# Tuning a nanobody against a GyrI-like protein

The target is a GyrI-like small molecule binding domain-containing protein: MILYHVTTDESLDNILKEGLKPLIGQRSEKIEEHPAVYLFPTIDDLTDALYGWLGNEFEDYEGDLHTLKVDIPDNFKVEKTCEYEVCSYKPIPPEYIAYLRKEYF

The starting nanobody is: QVQLQESGGGLVQAGGSLRLSCAVSGITVSNYNMYWYRQAPGKQRELVAIILKSDTTIYADSAKGRFTISRDNTKNTVYLQMDNLKPEDTAVYYCNADRRRRDYWGQGTQVTVSS

Predicted structure:
Amino acid sequence: MILYHVTTDESLDNILKEGLKPLIGQRSEKIEEHPAVYLFPTIDDLTDALYGWLGNEFEDYEGDLHTLKVDIPDNFKVEKTCEYEVCSYKPIPPEYIAYLRKEYF
Amino acid sequence: QVQLQESGGGLVQAGGSLRLSCAVSGITVSNYNMYWYRQAPGKQRELVAIILKSDTTIYADSAKGRFTISRDNTKNTVYLQMDNLKPEDTAVYYCNADRRRRDYWGQGTQVTVSS
Repeated sequence: MILYHVTTDESLDNILKEGLKPLIGQRSEKIEEHPAVYLFPTIDDLTDALYGWLGNEFEDYEGDLHTLKVDIPDNFKVEKTCEYEVCSYKPIPPEYIAYLRKEYF
Repeated sequence: QVQLQESGGGLVQAGGSLRLSCAVSGITVSNYNMYWYRQAPGKQRELVAIILKSDTTIYADSAKGRFTISRDNTKNTVYLQMDNLKPEDTAVYYCNADRRRRDYWGQGTQVTVSS
């Protein structure tokens, strides 16, 4: 199963060496929210996000964005969060992760 | 004007080494992520190596263990040391500087690896 992740200059090396780890955002201080790794099912889903809500999140970011290909076994559990996004509550090891391209957004 | 000028390409036998240089003017290389790409005839351009503004280096799988990207800020120059070259490394190699929407490319330098 091939999925996609977008990251920054600052996170790129660590993700390629150590993998993707579930994280909680600022508002995850609420008890019911769980750490997750968020992924896109297709490049089109990722591209749509970059021209919309995800691109707005990086509006003031001055580094590059990088897309990683995440090739996980079919039995690796992911959960659909919406039509364009899935998540993993478990770390994704670096052997499943490869550099795909930089983004022009 | 910004210019990126690659040099150091040429013909080399398999197992040999080359050092590519990218001399940069008009921008300061330490303020940019610097990339090496390559493109063989009939193939898509592919990443070879990255040196980020932080000096962190990242390599494509085809380059790991054989190629080394580096930067000399006093000469405003980026290098790609290529060791143990293989015929499949034959391509035009491009230097690229990028900082969000400010994307500069060199003209490329040919590397040909004979068996």

The site spans the target's helical D9, E10, L12, D13, L16 and F58, strand residues D64, H66, Y99 and K102, and loop residues E59 to G63, Y104 and F105. All structures and outcomes here are computed, and none has been measured.

Numbering is sequential along each chain, not by antibody convention. Each mutant is built from and compared with the template, the best nanobody so far.

## L52Y

The binder's L52, in CDR2, rests against target D9. Is L52Y a predicted improvement or regression?

A large regression, with no reliable binding pose. The aromatic ring may be too bulky here.

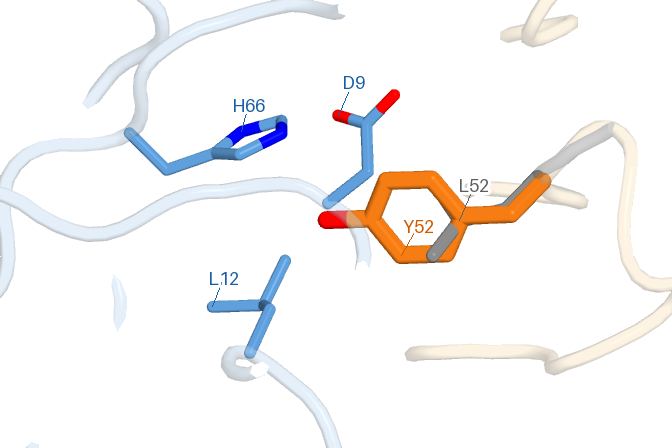
L52Y overlaid on the template's pose near target D9, L12 and H66, with the old side chain gray, the new orange and the target blue. Only one of the repeated predictions is pictured each time, with dashes for its possible hydrogen bonds; a bond that most other predictions lack is treated as absent in the text.

## I50W+T56I

In CDR2, I50 lies against target Y99 and T56 against target D13. Is I50W+T56I predicted to be better, worse or tied?

Far worse, and its placement is uncertain. Tryptophan may crowd the tyrosine, or isoleucine may suit an acidic neighbor poorly.

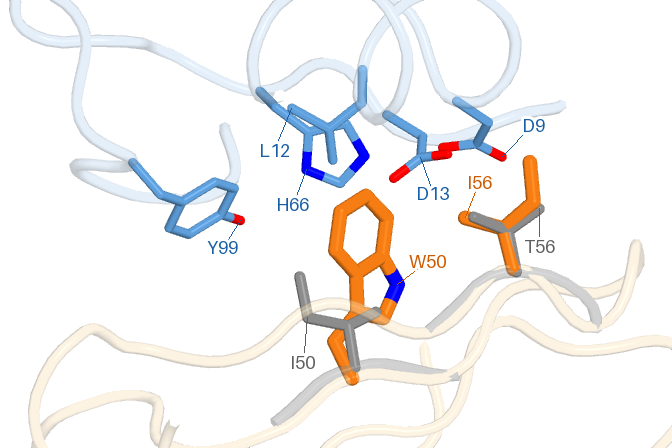
I50W+T56I overlaid on the template's pose near target D13 and Y99.

## N96A+R100L

In CDR3, N96 hydrogen-bonds to target K102. The binder's R100 bonds to the backbone of target E59 and Y61, touches target F105, and reaches target D64 through its own backbone. Would N96A+R100L improve predicted binding?

No, it is a major setback, without a dependable pose. Neither new side chain can hydrogen-bond, so either loss could matter.

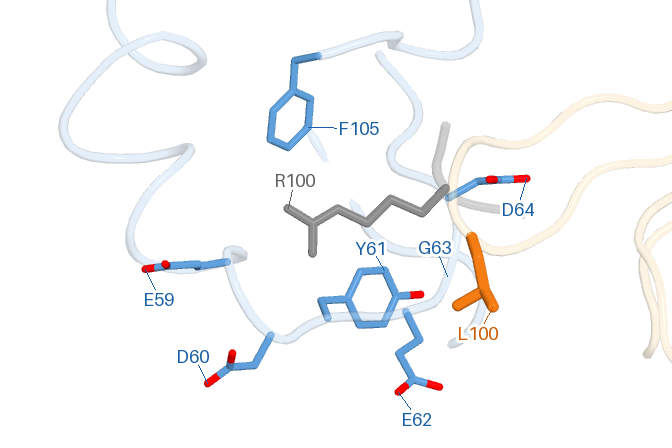
R100L beside target E59 to D64 and F105.

## I50H+R100Y

These mutations replace the binder's I50, on target Y99, and R100, on the target's E59–Y61 backbone. Should we expect an improvement or a regression?

A steep regression, with no convincing fit. Histidine is more polar than isoleucine, and tyrosine lacks arginine's multiple hydrogen-bond donors; either may contribute.

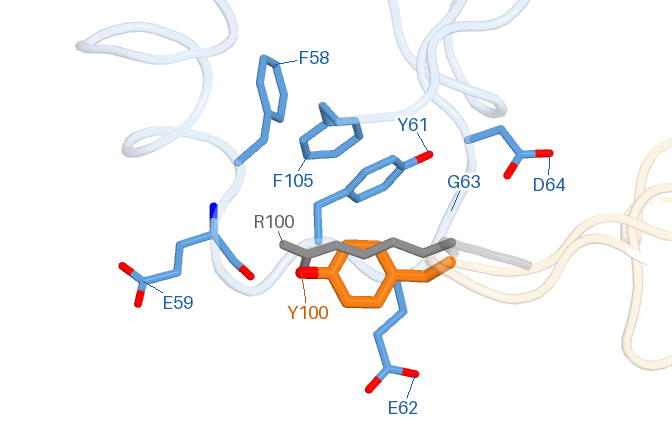
R100Y overlaid on the template's pose near target E59, Y61 and F105.

## I50S+R100Y

Here serine replaces the isoleucine touching target Y99, while tyrosine again replaces the loop-binding R100. Is the prediction better, worse or a tie?

Far worse, again without a settled pose. A smaller residue at binder position 50 brings no rescue, though neither mutation is tried alone.

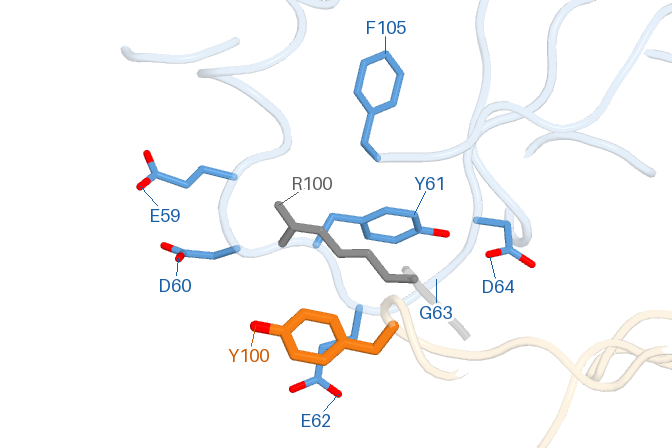
R100Y beside target E59 to D64 and F105.

## T57L+R100P

CDR2's T57 only grazes target D13, while the binder's R100 uses both side chain and backbone to hold the target's loop region. Would T57L+R100P make a better template?

No, predicted binding falls sharply and the pose is doubtful. Proline lacks both arginine's charged tip and a backbone NH, a plausible cause, although T57L may contribute.

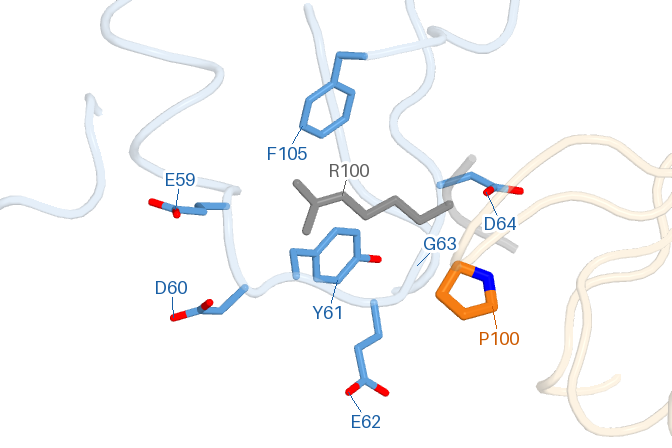
R100P beside target E59 to D64 and F105.

## R100E+R101G

These neighboring CDR3 arginines bond to target backbone, R100 at E59 and Y61, and R101 at F105. Is R100E+R101G an expected improvement or regression?

A large regression, with no trustworthy pose. Glutamate may be repelled by the acidic loop, and glycine may leave CDR3 too flexible.

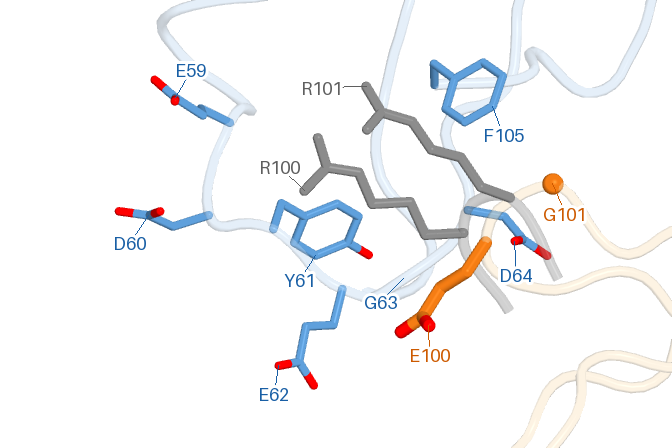
R100E+R101G near target E59 to D64 and F105.

## D98E

CDR3's D98 forms a salt bridge with target K102 but also presses against the like-charged target D64. Does D98E come out better, worse or tied?

Worse in the prediction, with an unresolved pose. Glutamate keeps the negative charge and adds length, probably crowding the site without relieving repulsion.

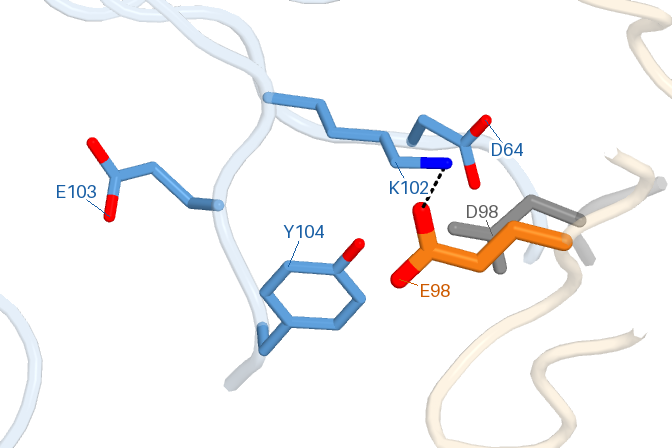
D98E near target D64, K102 and Y104.

## Y35R+I50E

CDR1's Y35 hydrogen-bonds to target D64 and contacts target H66 and K102; the binder's I50 meets target Y99. Would Y35R+I50E raise predicted affinity?

No, it is a severe setback, and no clear pose emerges. Both mutations put charges where neutral side chains were nestled, which may be costly.

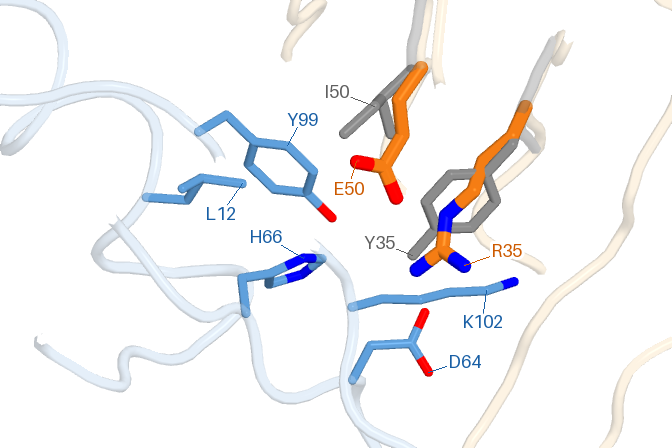
Y35R+I50E overlaid on the template's pose near target D64, H66, Y99 and K102.

## L52I+D103A

The binder's L52 touches target D9. CDR3's D103 salt-bridges to target K102 and both bonds to and rests on target Y104. Is L52I+D103A a predicted improvement or regression?

A regression, with uncertain docking. Alanine cannot make those polar bonds, though isoleucine's different branching could also matter.

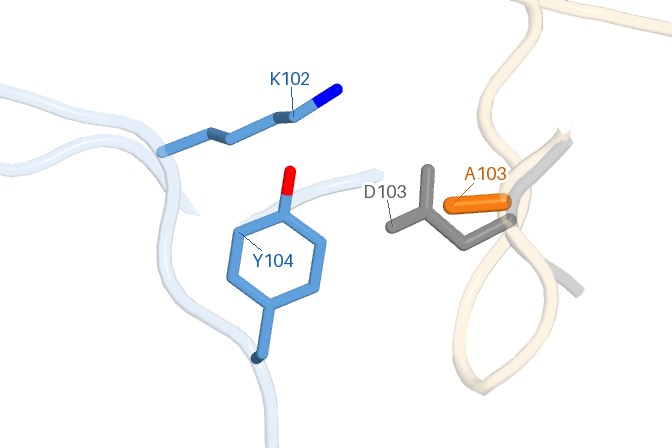
D103A beside target K102 and Y104.

## Y35R+I58R

The binder's Y35 meets target D64, H66 and K102, and CDR2's I58 lies on target L12. Should we expect better, worse or a tie?

Worse, without a credible pose. One arginine may be repelled by target K102, and the other may suit a hydrophobic partner poorly.

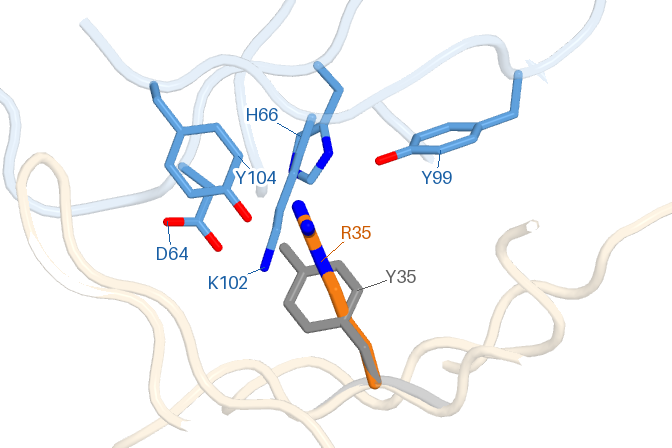
Y35R overlaid on the template's pose near target D64, H66 and K102.

## N33D

CDR1's N33 hydrogen-bonds to target D9 and D64. Would N33D improve predicted binding?

No, it is a major setback, leaving the pose undetermined. The shape is nearly unchanged, but a hydrogen-bond donor becomes a negative charge that probably repels both aspartates.

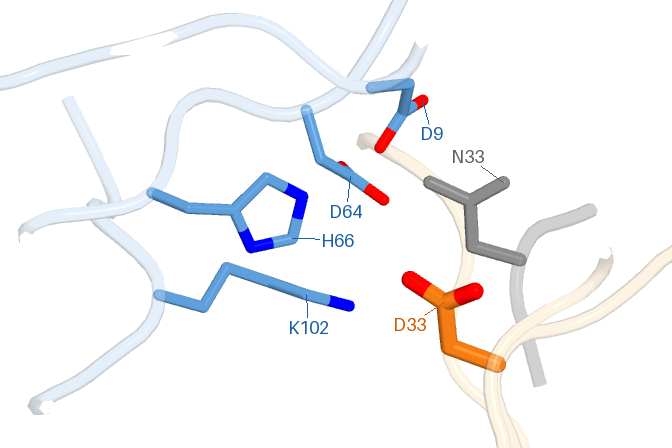
N33D near target D9 and D64.

## D98S

The binder's D98 sits against both the positive target K102 and the negative target D64. Is D98S an expected improvement or regression?

A large improvement, and this mutant becomes the template. S98 hydrogen-bonds to both target residues and still nestles against K102. Removing the repulsion apparently outweighs losing a salt bridge, helped by a hydroxyl that can both donate and accept.

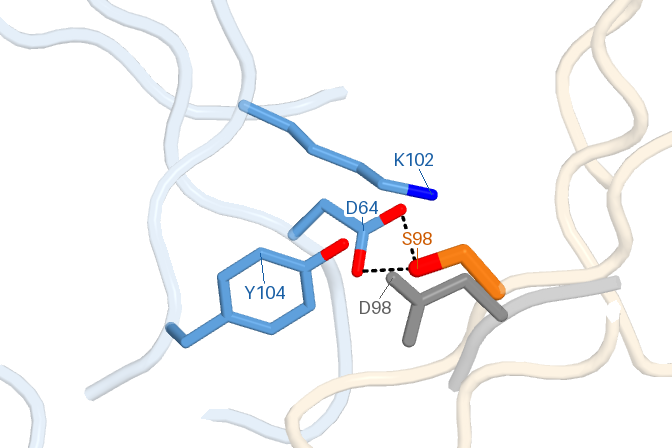
D98S near target D64, K102 and Y104.

## S98T

The template's S98 bonds to target D64 and K102. Is S98T predicted to be better, worse or tied?

Worse. T98 touches both but bonds only to K102, and the binder's R101 stops leaning on target F105. The extra methyl may turn the hydroxyl away from D64.

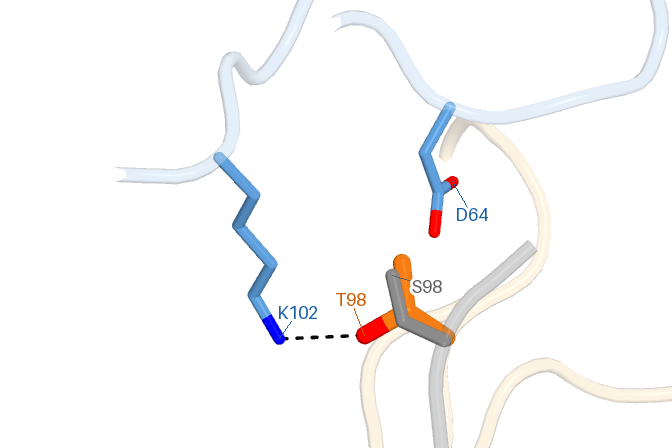
S98T beside target D64 and K102.

## S98I

Isoleucine now replaces the serine linking target D64 and K102. Would S98I make a better template?

No, it is a large predicted setback. I98 touches target D64, K102 and Y104 but bonds to none. The binder's R100 also loses its bonds to target E59 and D64, suggesting that the bulk shifts CDR3.

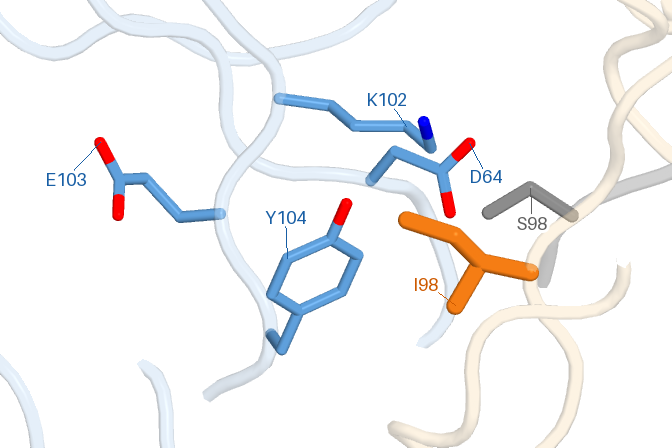
S98I near target D64, K102 and Y104.

## K53R+S54V

Neither K53 nor S54, both in CDR2, touches the target consistently. Is K53R+S54V a predicted improvement or regression?

An improvement, and both mutations join D98S in the template. R53 salt-bridges to target D9 and E10, while V54 rests on D9. Elsewhere, binder L52 gains contact with target L12, binder I58 reaches target L16, and binder R99 bonds to the backbone of target E62, although binder Y35 leaves target H66.

Arginine's broad charged tip plausibly suits the paired acids, but the credit cannot be divided between the mutations.

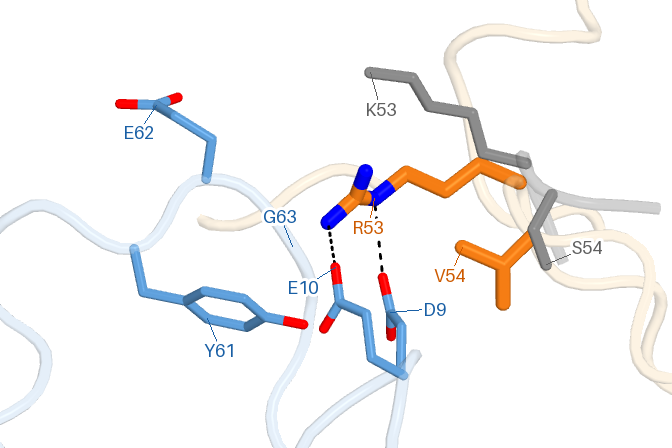
K53R+S54V near target D9 and E10.

## T57I+I58V

In the template, T57 has no lasting target contact, while I58 lies against target L12, L16 and Y99. Is T57I+I58V expected to be better, worse or tied?

Better, and both mutations are kept. I57 still makes no consistent contact, V58 keeps target L16 and Y99 but loses L12, and binder V54 now also touches target E10. These contacts do not clearly explain the gain or assign it to either mutation.

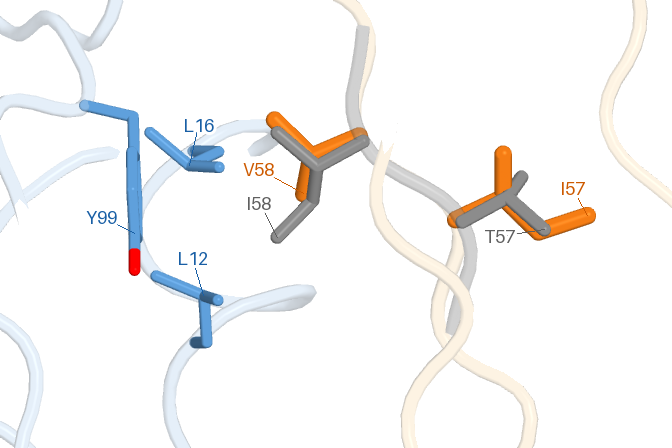
T57I+I58V near target L12, L16 and Y99.

## The resulting design

The best design overall carries K53R+S54V+T57I+I58V+D98S. It has a confidently modelled interface and is predicted to bind far better than the start.

Its sequence is: QVQLQESGGGLVQAGGSLRLSCAVSGITVSNYNMYWYRQAPGKQRELVAIILRVDTIVYADSAKGRFTISRDNTKNTVYLQMDNLKPEDTAVYYCNASRRRRDYWGQGTQVTVSS

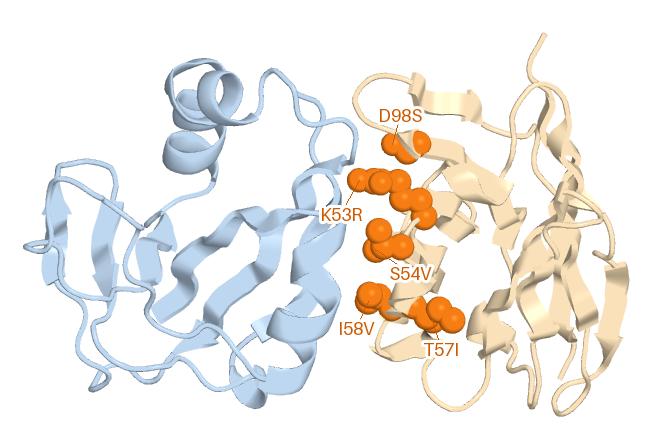
The final complex, with the target pale blue, the binder pale orange and the mutated side chains as orange spheres.

## What this target wants

The predictions favor neutral hydrogen-bonding side chains around target D64 and K102: the binder's N33, Y35, N96 and especially a small serine at 98. Single mutants argue against an acid at 33, and against acids or branched side chains at 98.

Charges appear useful where they have suitable partners. The favored binder has R53 facing target D9 and E10, R100 holding the acidic loop's backbone, R101 at target F105, and D103 at target K102 and Y104. Every mutant replacing R100 fares far worse, though each carries a second mutation.

Along the target's D9–L16 helix and Y99, the predictions favor modest aliphatic side chains: the binder's L47, I50, L52, V54 and V58. They disfavor tyrosine at 52 and, on the weaker evidence of paired mutations, bulky or polar residues at 50 and arginine at 35 or 58.